Mutating a minibinder against adenosylcobinamide kinase

Target, adenosylcobinamide kinase from an uncultured Clostridium species: MILITGGAFQGKRTYAMEHFQLTADDFVNGADCAEADLFQAKAVTDFQEYVRRVLKEGGDASTLAETLYTENPDILVITNELGSGVIPADPFDRQWREASGRAACDLAKYAVEVYRVVCGIGTVIKE

Starting minibinder, 63 residues: SKEEMLEAILEQLEDALEASRLNLERRIKEGKATEVIVLSIVEEAMEAVKYYGEQMEAVLNAN

In silico complex, binder last:
Amino acid sequence: MILITGGAFQGKRTYAMEHFQLTADDFVNGADCAEADLFQAKAVTDFQEYVRRVLKEGGDASTLAETLYTENPDILVITNELGSGVIPADPFDRQWREASGRAACDLAKYAVEVYRVVCGIGTVIKE
Amino acid sequence: SKEEMLEAILEQLEDALEASRLNLERRIKEGKATEVIVLSIVEEAMEAVKYYGEQMEAVLNAN
Repeated sequence: MILITGGAFQGKRTYAMEHFQLTADDFVNGADCAEADLFQAKAVTDFQEYVRRVLKEGGDASTLAETLYTENPDILVITNELGSGVIPADPFDRQWREASGRAACDLAKYAVEVYRVVCGIGTVIKE
Repeated sequence: SKEEMLEAILEQLEDALEASRLNLERRIKEGKATEVIVLSIVEEAMEAVKYYGEQMEAVLNAN
């Protein structure tokens, strides 16, 4: 498993395509993919949106990272760091930010490599 | 307030576009701005405009 994290729209997908020699067709999008697609994909972008969908459906987000690692241990996961700036309190947005942060921490435990991308520049956090 | 919310969303959009500009500018200077990479960066910038535009519309339509 490889994890790529960073702020929204920082060039994470472009970095992954270039650094890991992936194409646009190798990605599923967390905002609209099926669960079965995650278990077969080479890469997923916007994993925080998949977490959002699980929460909106009343599901348990606490096991998502473990399940994904168990079913597809070689996947490249791209996720946003949520919570830049001062945030007005929507209770669901707080729940989503917390769940996404916990999922990212769990993914980082399973990942053999972790990258943080800022303005298209990747920094190795774990290897 | 709605005005404060709109200003925050606009600042996030500006930050996203600046990240894309800096990424593209650096790759051009390094000779690494291939057609595929340029299109990918531009597409992401267009996605940011759409995303934050939808957030601003939601703020304007809230009661």

All structures and binding effects described here were inferred by computation, and none was measured.

The site on the target comprised a loop carrying F9, Q10 and G11, the following helix with R13, T14, M17 and E18, and a separate segment from C119 to I121. The binder met it with two helices. Binder A16 on helix 1 and E44, A48, Y51 and Y52 on helix 2 gathered around target F9, while binder A19, N23 and R26 lay along the C119 segment. Binder I37 and S40 rested on target T14, and binder R27 paired with target E18.

Each variant was made from the current lead and compared with it, beginning with the starting design. All mutations were in the binder.

1. N23I replaced a helix 1 asparagine that lay against target C119 and G120. The variant was predicted to bind more weakly and was set aside. Isoleucine touched the same residues, so the contacts did not explain the cost of exchanging an amide for a branched hydrocarbon.

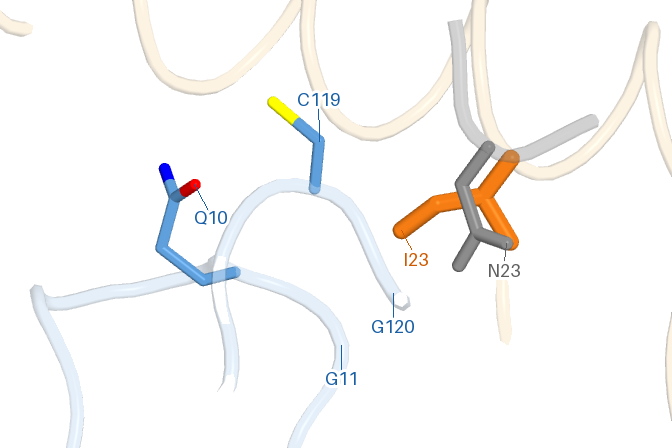
Close-up of N23I with target Q10, G11, C119 and G120, showing the old side chain in gray, the new one in orange and target residues in blue. The close-ups each come from a single predicted structure, whose polar contacts are dashed; the text follows the consensus of the predictions, so the two can differ.

2. A16V/S20E enlarged two helix 1 residues: A16, which sat against target F9, and S20, which only grazed it. Computed binding went down sharply, and the pair was dropped. The binder could not be placed reliably on the target. Crowding by valine or a charge beside the aromatic ring could have been responsible, but the two were not separated.

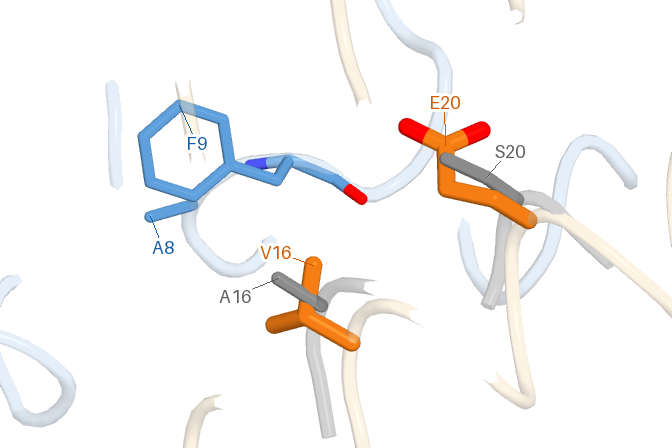
A16V/S20E beside target A8 and F9.

3. V36E/S40D put two acidic residues on helix 2. V36 had brushed target M17, and S40 had rested on target T14 and hydrogen-bonded to it. Predicted affinity was about the same, so the current lead stayed. E36 lay against M17, and D40 kept the T14 hydrogen bond while adding a salt bridge to target R13; binder N23 lost contact with target G120. The cost of stripping water from the carboxylates may have offset the new interactions.

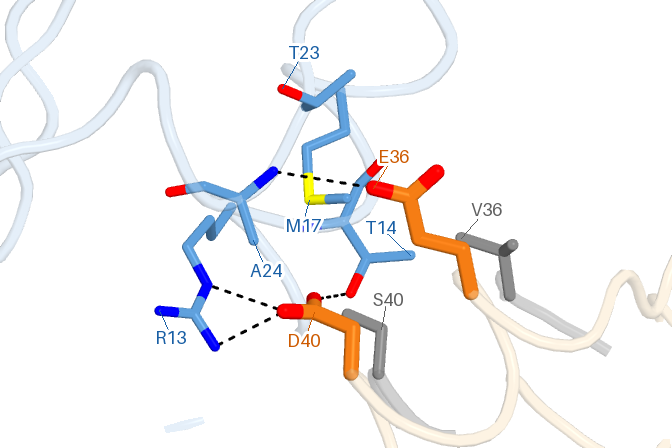
V36E/S40D with target R13, T14 and M17.

4. A16R exchanged the alanine against target F9 for a long, positively charged residue. The mutation was computed to be strongly unfavorable and was not kept. No dependable bound arrangement emerged. A space suited to a methyl group probably could not hold arginine, a reading that also fit the valine-containing variant 2.

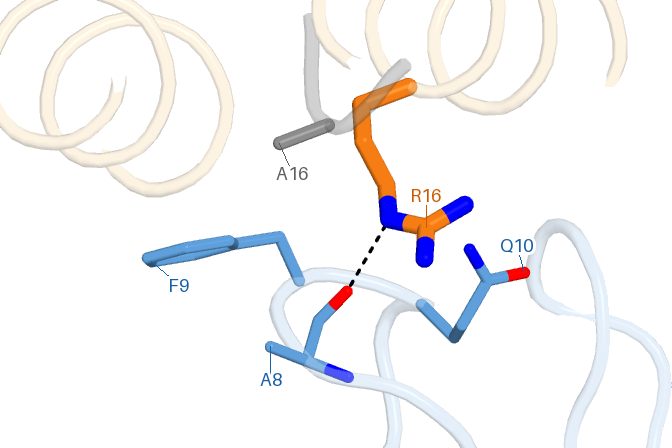
A16R near target A8, F9 and Q10.

5. I41E introduced a carboxylate on helix 2, where isoleucine had made only glancing contact with target T14. Predicted affinity was far lower, and I41 was retained. The modelled complex was too uncertain to assign contacts. The light original contact hardly explained so large an effect; perhaps the position was too sheltered for a charge, or isoleucine helped hold the binder's helices together.

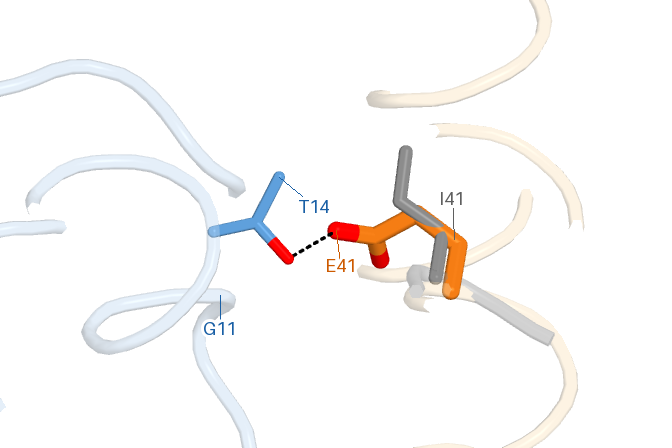
I41E with target G11 and T14.

6. A19M lengthened a helix 1 side chain that touched target C119. This was predicted to impair binding, and alanine stayed. Methionine still met C119, but binder N23 lost target G120. Binder E44 also left target F9, settled against G11 and R13, and moved its hydrogen bond from the backbone of G11 to that of R13. The extra bulk may have nudged the binder into a poorer fit.

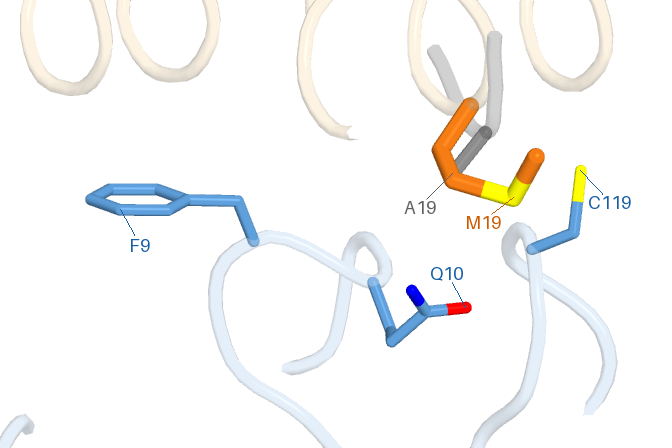
A19M alongside target F9, Q10 and C119.

7. E44W placed a large aromatic residue where glutamate had leaned on target F9 and hydrogen-bonded to the backbone of target G11. The variant was predicted to bind much more weakly and was discarded. Its position on the target was left unresolved. Tryptophan could not accept a backbone hydrogen bond as a carboxylate does, and it was probably too bulky for this part of the loop.

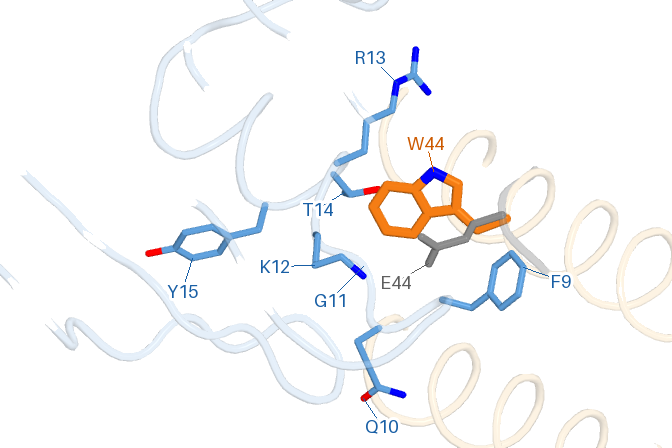
E44W laid onto the earlier design's pose, with target residues F9 through Y15.

8. E44D shortened the same glutamate, the partner of target F9 and G11, by one methylene while keeping its charge. Computed binding went down, so E44 remained. Aspartate only skimmed target F9, G11 and T14, and the backbone hydrogen bond was gone. Negative charge alone appeared insufficient without the reach of glutamate.

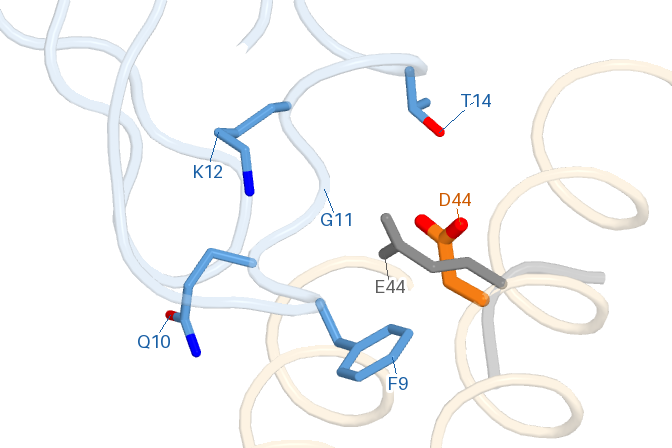
E44D with target F9, G11 and T14.

9. S40G/A48R removed the serine hydroxyl bonded to target T14 and replaced the alanine against target F9 with arginine. Together they were computed to be highly unfavorable, and neither was carried forward. There was no trustworthy complex to inspect. Glycine may have loosened helix 2, and arginine may have crowded F9, but their shares of the loss were unknown.

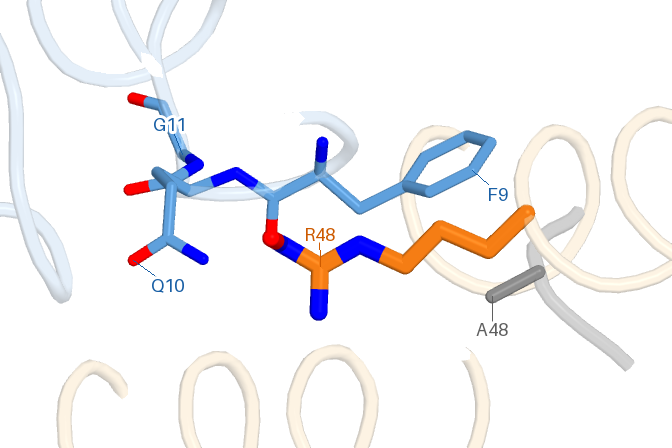
A48R near target F9, Q10 and G11.

10. S40V substituted a small hydrophobic residue for the serine that touched and hydrogen-bonded to target T14. Computed binding was essentially unchanged, and the current lead was retained. Valine lay against target T14 and M17. Elsewhere, binder L22 reached target C119, binder N23 hydrogen-bonded to T14, and binder R27 bonded to the T14 backbone. These gains may have compensated for the missing hydroxyl, which seemed dispensable in this background.

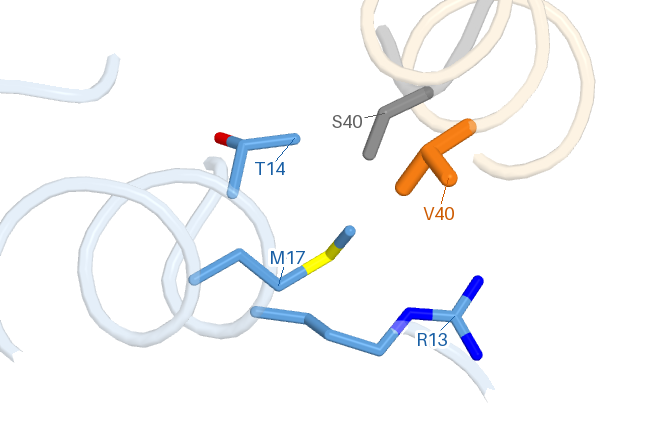
S40V with target R13, T14 and M17.

11. R27Y replaced the helix 1 arginine that formed a salt bridge with target E18. The variant was predicted to bind more tightly and became the current lead. Tyrosine rested against target T14 and E18, while binder K32, in the loop between the helices, took over the salt bridge. The likely benefit was a broad, fairly rigid ring covering the target helix while E18 still had a positive partner.

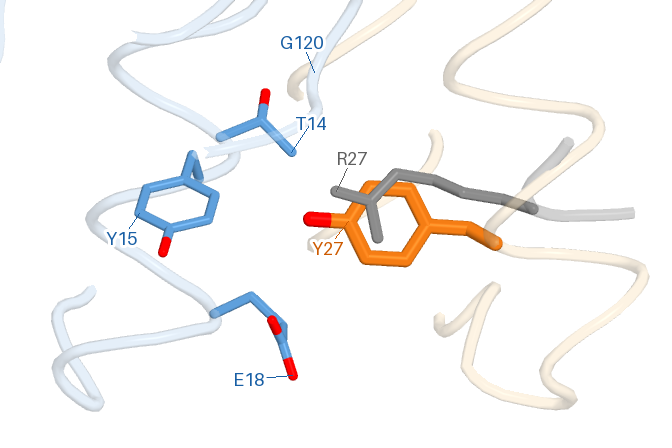
R27Y among target T14, Y15, E18 and G120.

12. R26E/Y51M was made on the new lead. R26 had hydrogen-bonded to the backbone of target C119 and G120 and lain against I121, while Y51 had touched target F9. Predicted affinity was much lower, and both mutations were rejected. E26 made no lasting contact with the target, whereas M51 still met F9. This pointed toward the charge reversal, since glutamate cannot donate hydrogen bonds to backbone carbonyls, although losing the aromatic ring could also have mattered.

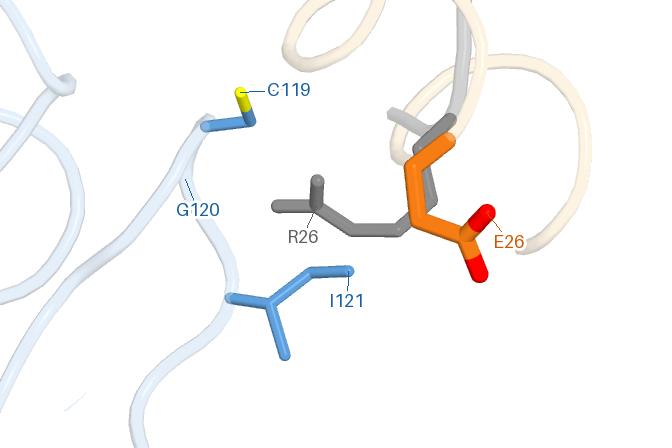
R26E beside target C119, G120 and I121.

13. N23I/V36A repeated the replacement of the asparagine against target C119 and G120, and trimmed the valine at the edge of target M17. Computed binding went up, and both mutations joined R27Y in the current lead. I23 and A36 had the same contacts as their predecessors. Binder L22 gained contact with target C119 and binder K32 settled against target E18, while binder A19 and S40 no longer packed against target C119 and T14, respectively. N23I alone had been predicted to impair binding in variant 1, so the difference could have come from V36A, from the neighboring Y27, or from the combination.

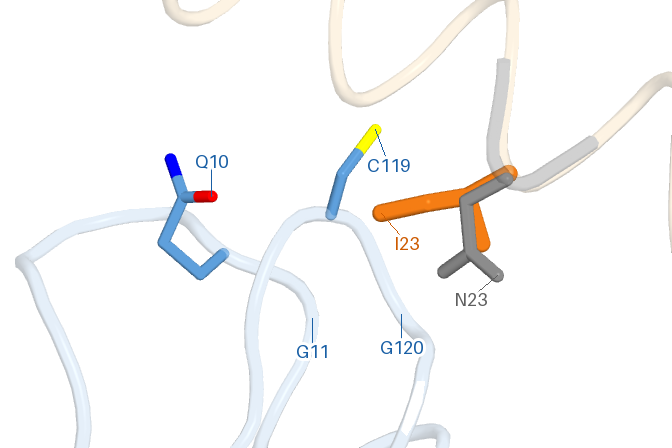
N23I with target Q10, G11, C119 and G120.

14. A16G/S40A made two small residues smaller. A16 had touched target F9; S40, in this lead, had a backbone hydrogen bond with target R13, a hydrogen bond to T14 and contact with M17. The pair was predicted to impair binding severely and was dropped. G16 scarcely reached F9, and A40 kept only the M17 contact. Lost packing, a more flexible helix 1 and lost hydrogen bonds were all plausible causes, though the tolerance of S40V cautioned against blaming the hydroxyl alone.

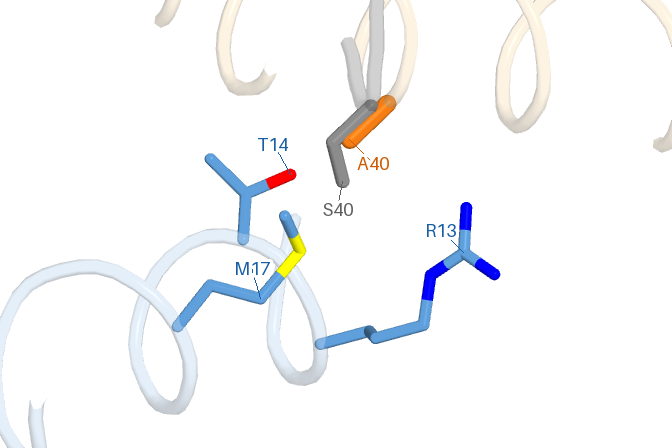
S40A near target R13, T14 and M17.

15. E44W/Y52I changed two helix 2 residues that bordered target F9, with E44 also bonded to the target G11 backbone. Computed binding went down steeply, leaving the current lead in place. No convincing binding mode was found. E44W had done the same by itself in variant 7 and could have accounted for the result, so little could be concluded about Y52I.

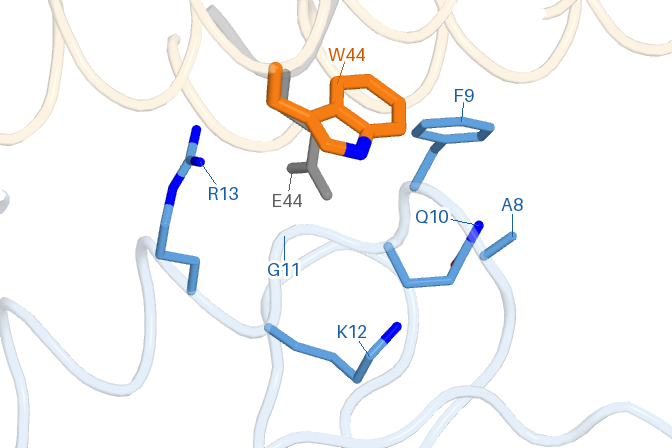
E44W laid onto the earlier design's pose, with target residues A8 through R13.

16. R26M/S40H altered both helices. R26 had bonded to the backbone of target C119 and touched I121, and S40 had hydrogen-bonded with target R13 and T14 and touched M17. The variant was predicted to bind far more weakly and was not adopted. M26 met only target G120 and H40 only M17, with neither forming a hydrogen bond. Binder L22 lost target C119, binder I41 lost target T14, and the salt bridge from binder E43 to target R13 disappeared. Histidine may have wedged helix 2 away, and removing the positive charge at position 26 may have added to the loss.

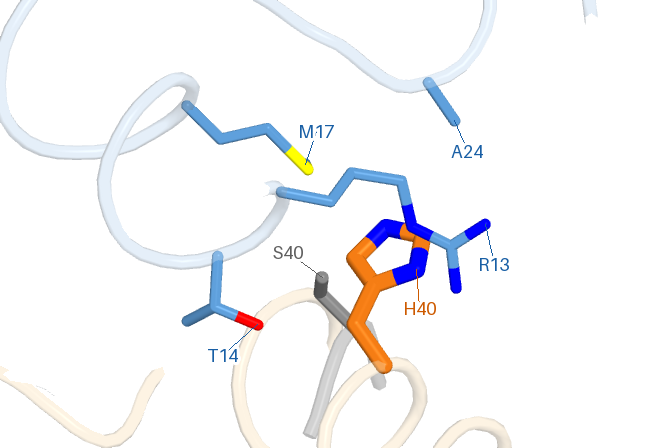
S40H with target R13, T14, M17 and A24.

17. L22I/A48G reshaped the leucine against target C119 and removed the methyl group against target F9. Predicted affinity was lower, and the current lead stood. I22 still touched C119, but G48 was left at the fringe of F9, and binder K32 no longer packed against target E18. Thinner coverage of F9 was a likely contributor, although both new residues also favor helices less than those they replaced.

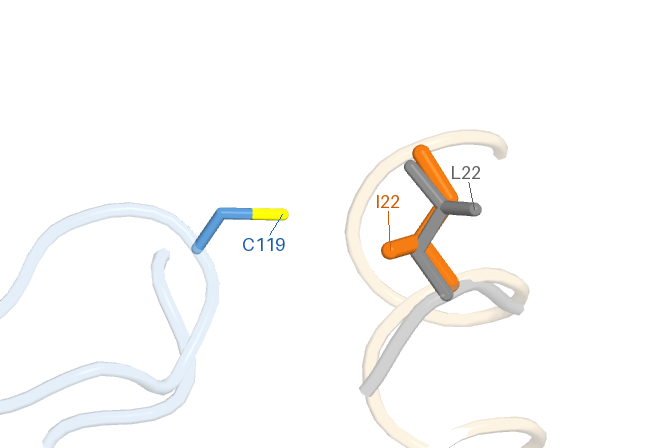
L22I beside target C119.

18. R26K/M46E exchanged the arginine that bonded to the target C119 backbone and touched I121, along with a helix 2 methionine that had no persistent target contact. The pair was predicted to improve binding and entered the current lead. K26 lay along target G120 and I121 without the backbone hydrogen bond, E46 remained off the interface, and binder I23 gained contact with target Q10. The contacts did not clearly explain the gain. Lysine may have fitted the segment better while keeping the charge, or E46 may have acted indirectly.

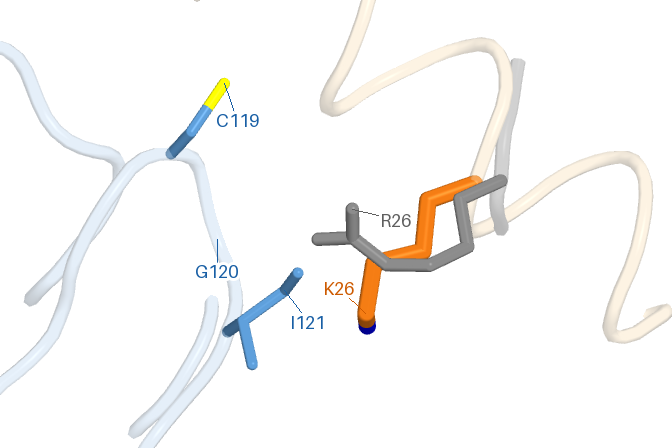
R26K with target C119, G120 and I121.

The best design overall was variant 18, carrying N23I/R26K/R27Y/V36A/M46E. It was predicted to bind far more tightly than the starting design, and its interface was modelled with confidence.

Final sequence: SKEEMLEAILEQLEDALEASRLILEKYIKEGKATEAIVLSIVEEAEEAVKYYGEQMEAVLNAN

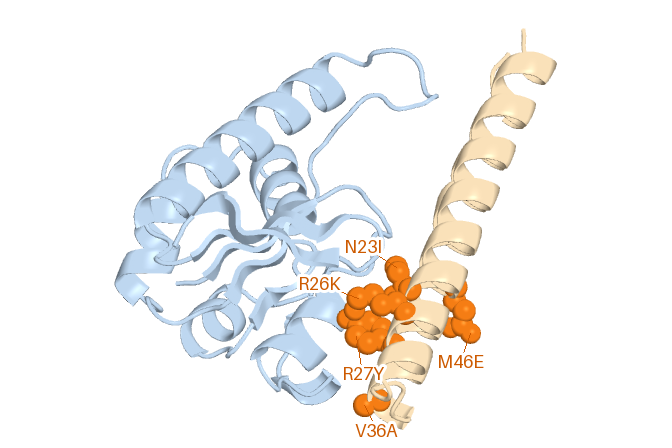
The whole final complex, with the target in pale blue, the binder in pale orange and the side chains that differ from the start as orange spheres.

Around target F9, the predictions favored a close-fitting enclosure made of binder A16, A48, Y51 and Y52, together with E44. Alanine appeared to be the size that suited positions 16 and 48: every variant with a larger residue or glycine there had lower predicted affinity, although only A16R was tested alone. The tyrosines were never changed in isolation. Position 44 favored glutamate, long enough to reach the target G11 backbone, over both aspartate and tryptophan.

Along the target helix, the favored arrangement placed binder Y27 over target T14 and E18, with binder K32 supplying the salt bridge and hydrophobic I37 and I41 against T14. Binder E43 and E47 paired with target R13, though E47 also sat near the like charge of target D46. Position 40 accommodated compact residues: serine, valine or, alongside V36E, aspartate. Against target C119 to I121, the best design used hydrophobic L22 and I23 and a long, positive side chain at position 26, with the value of I23 depending on its context.

The predictions argued against extra bulk at binder positions 16 and 19, a negative charge at 41, and a shorter or aromatic residue at 44. More tentatively, because the evidence came from paired mutations, they disfavored glycine in the interface helices, alanine or histidine at 40, arginine at 48, and loss of the positive charge at 26.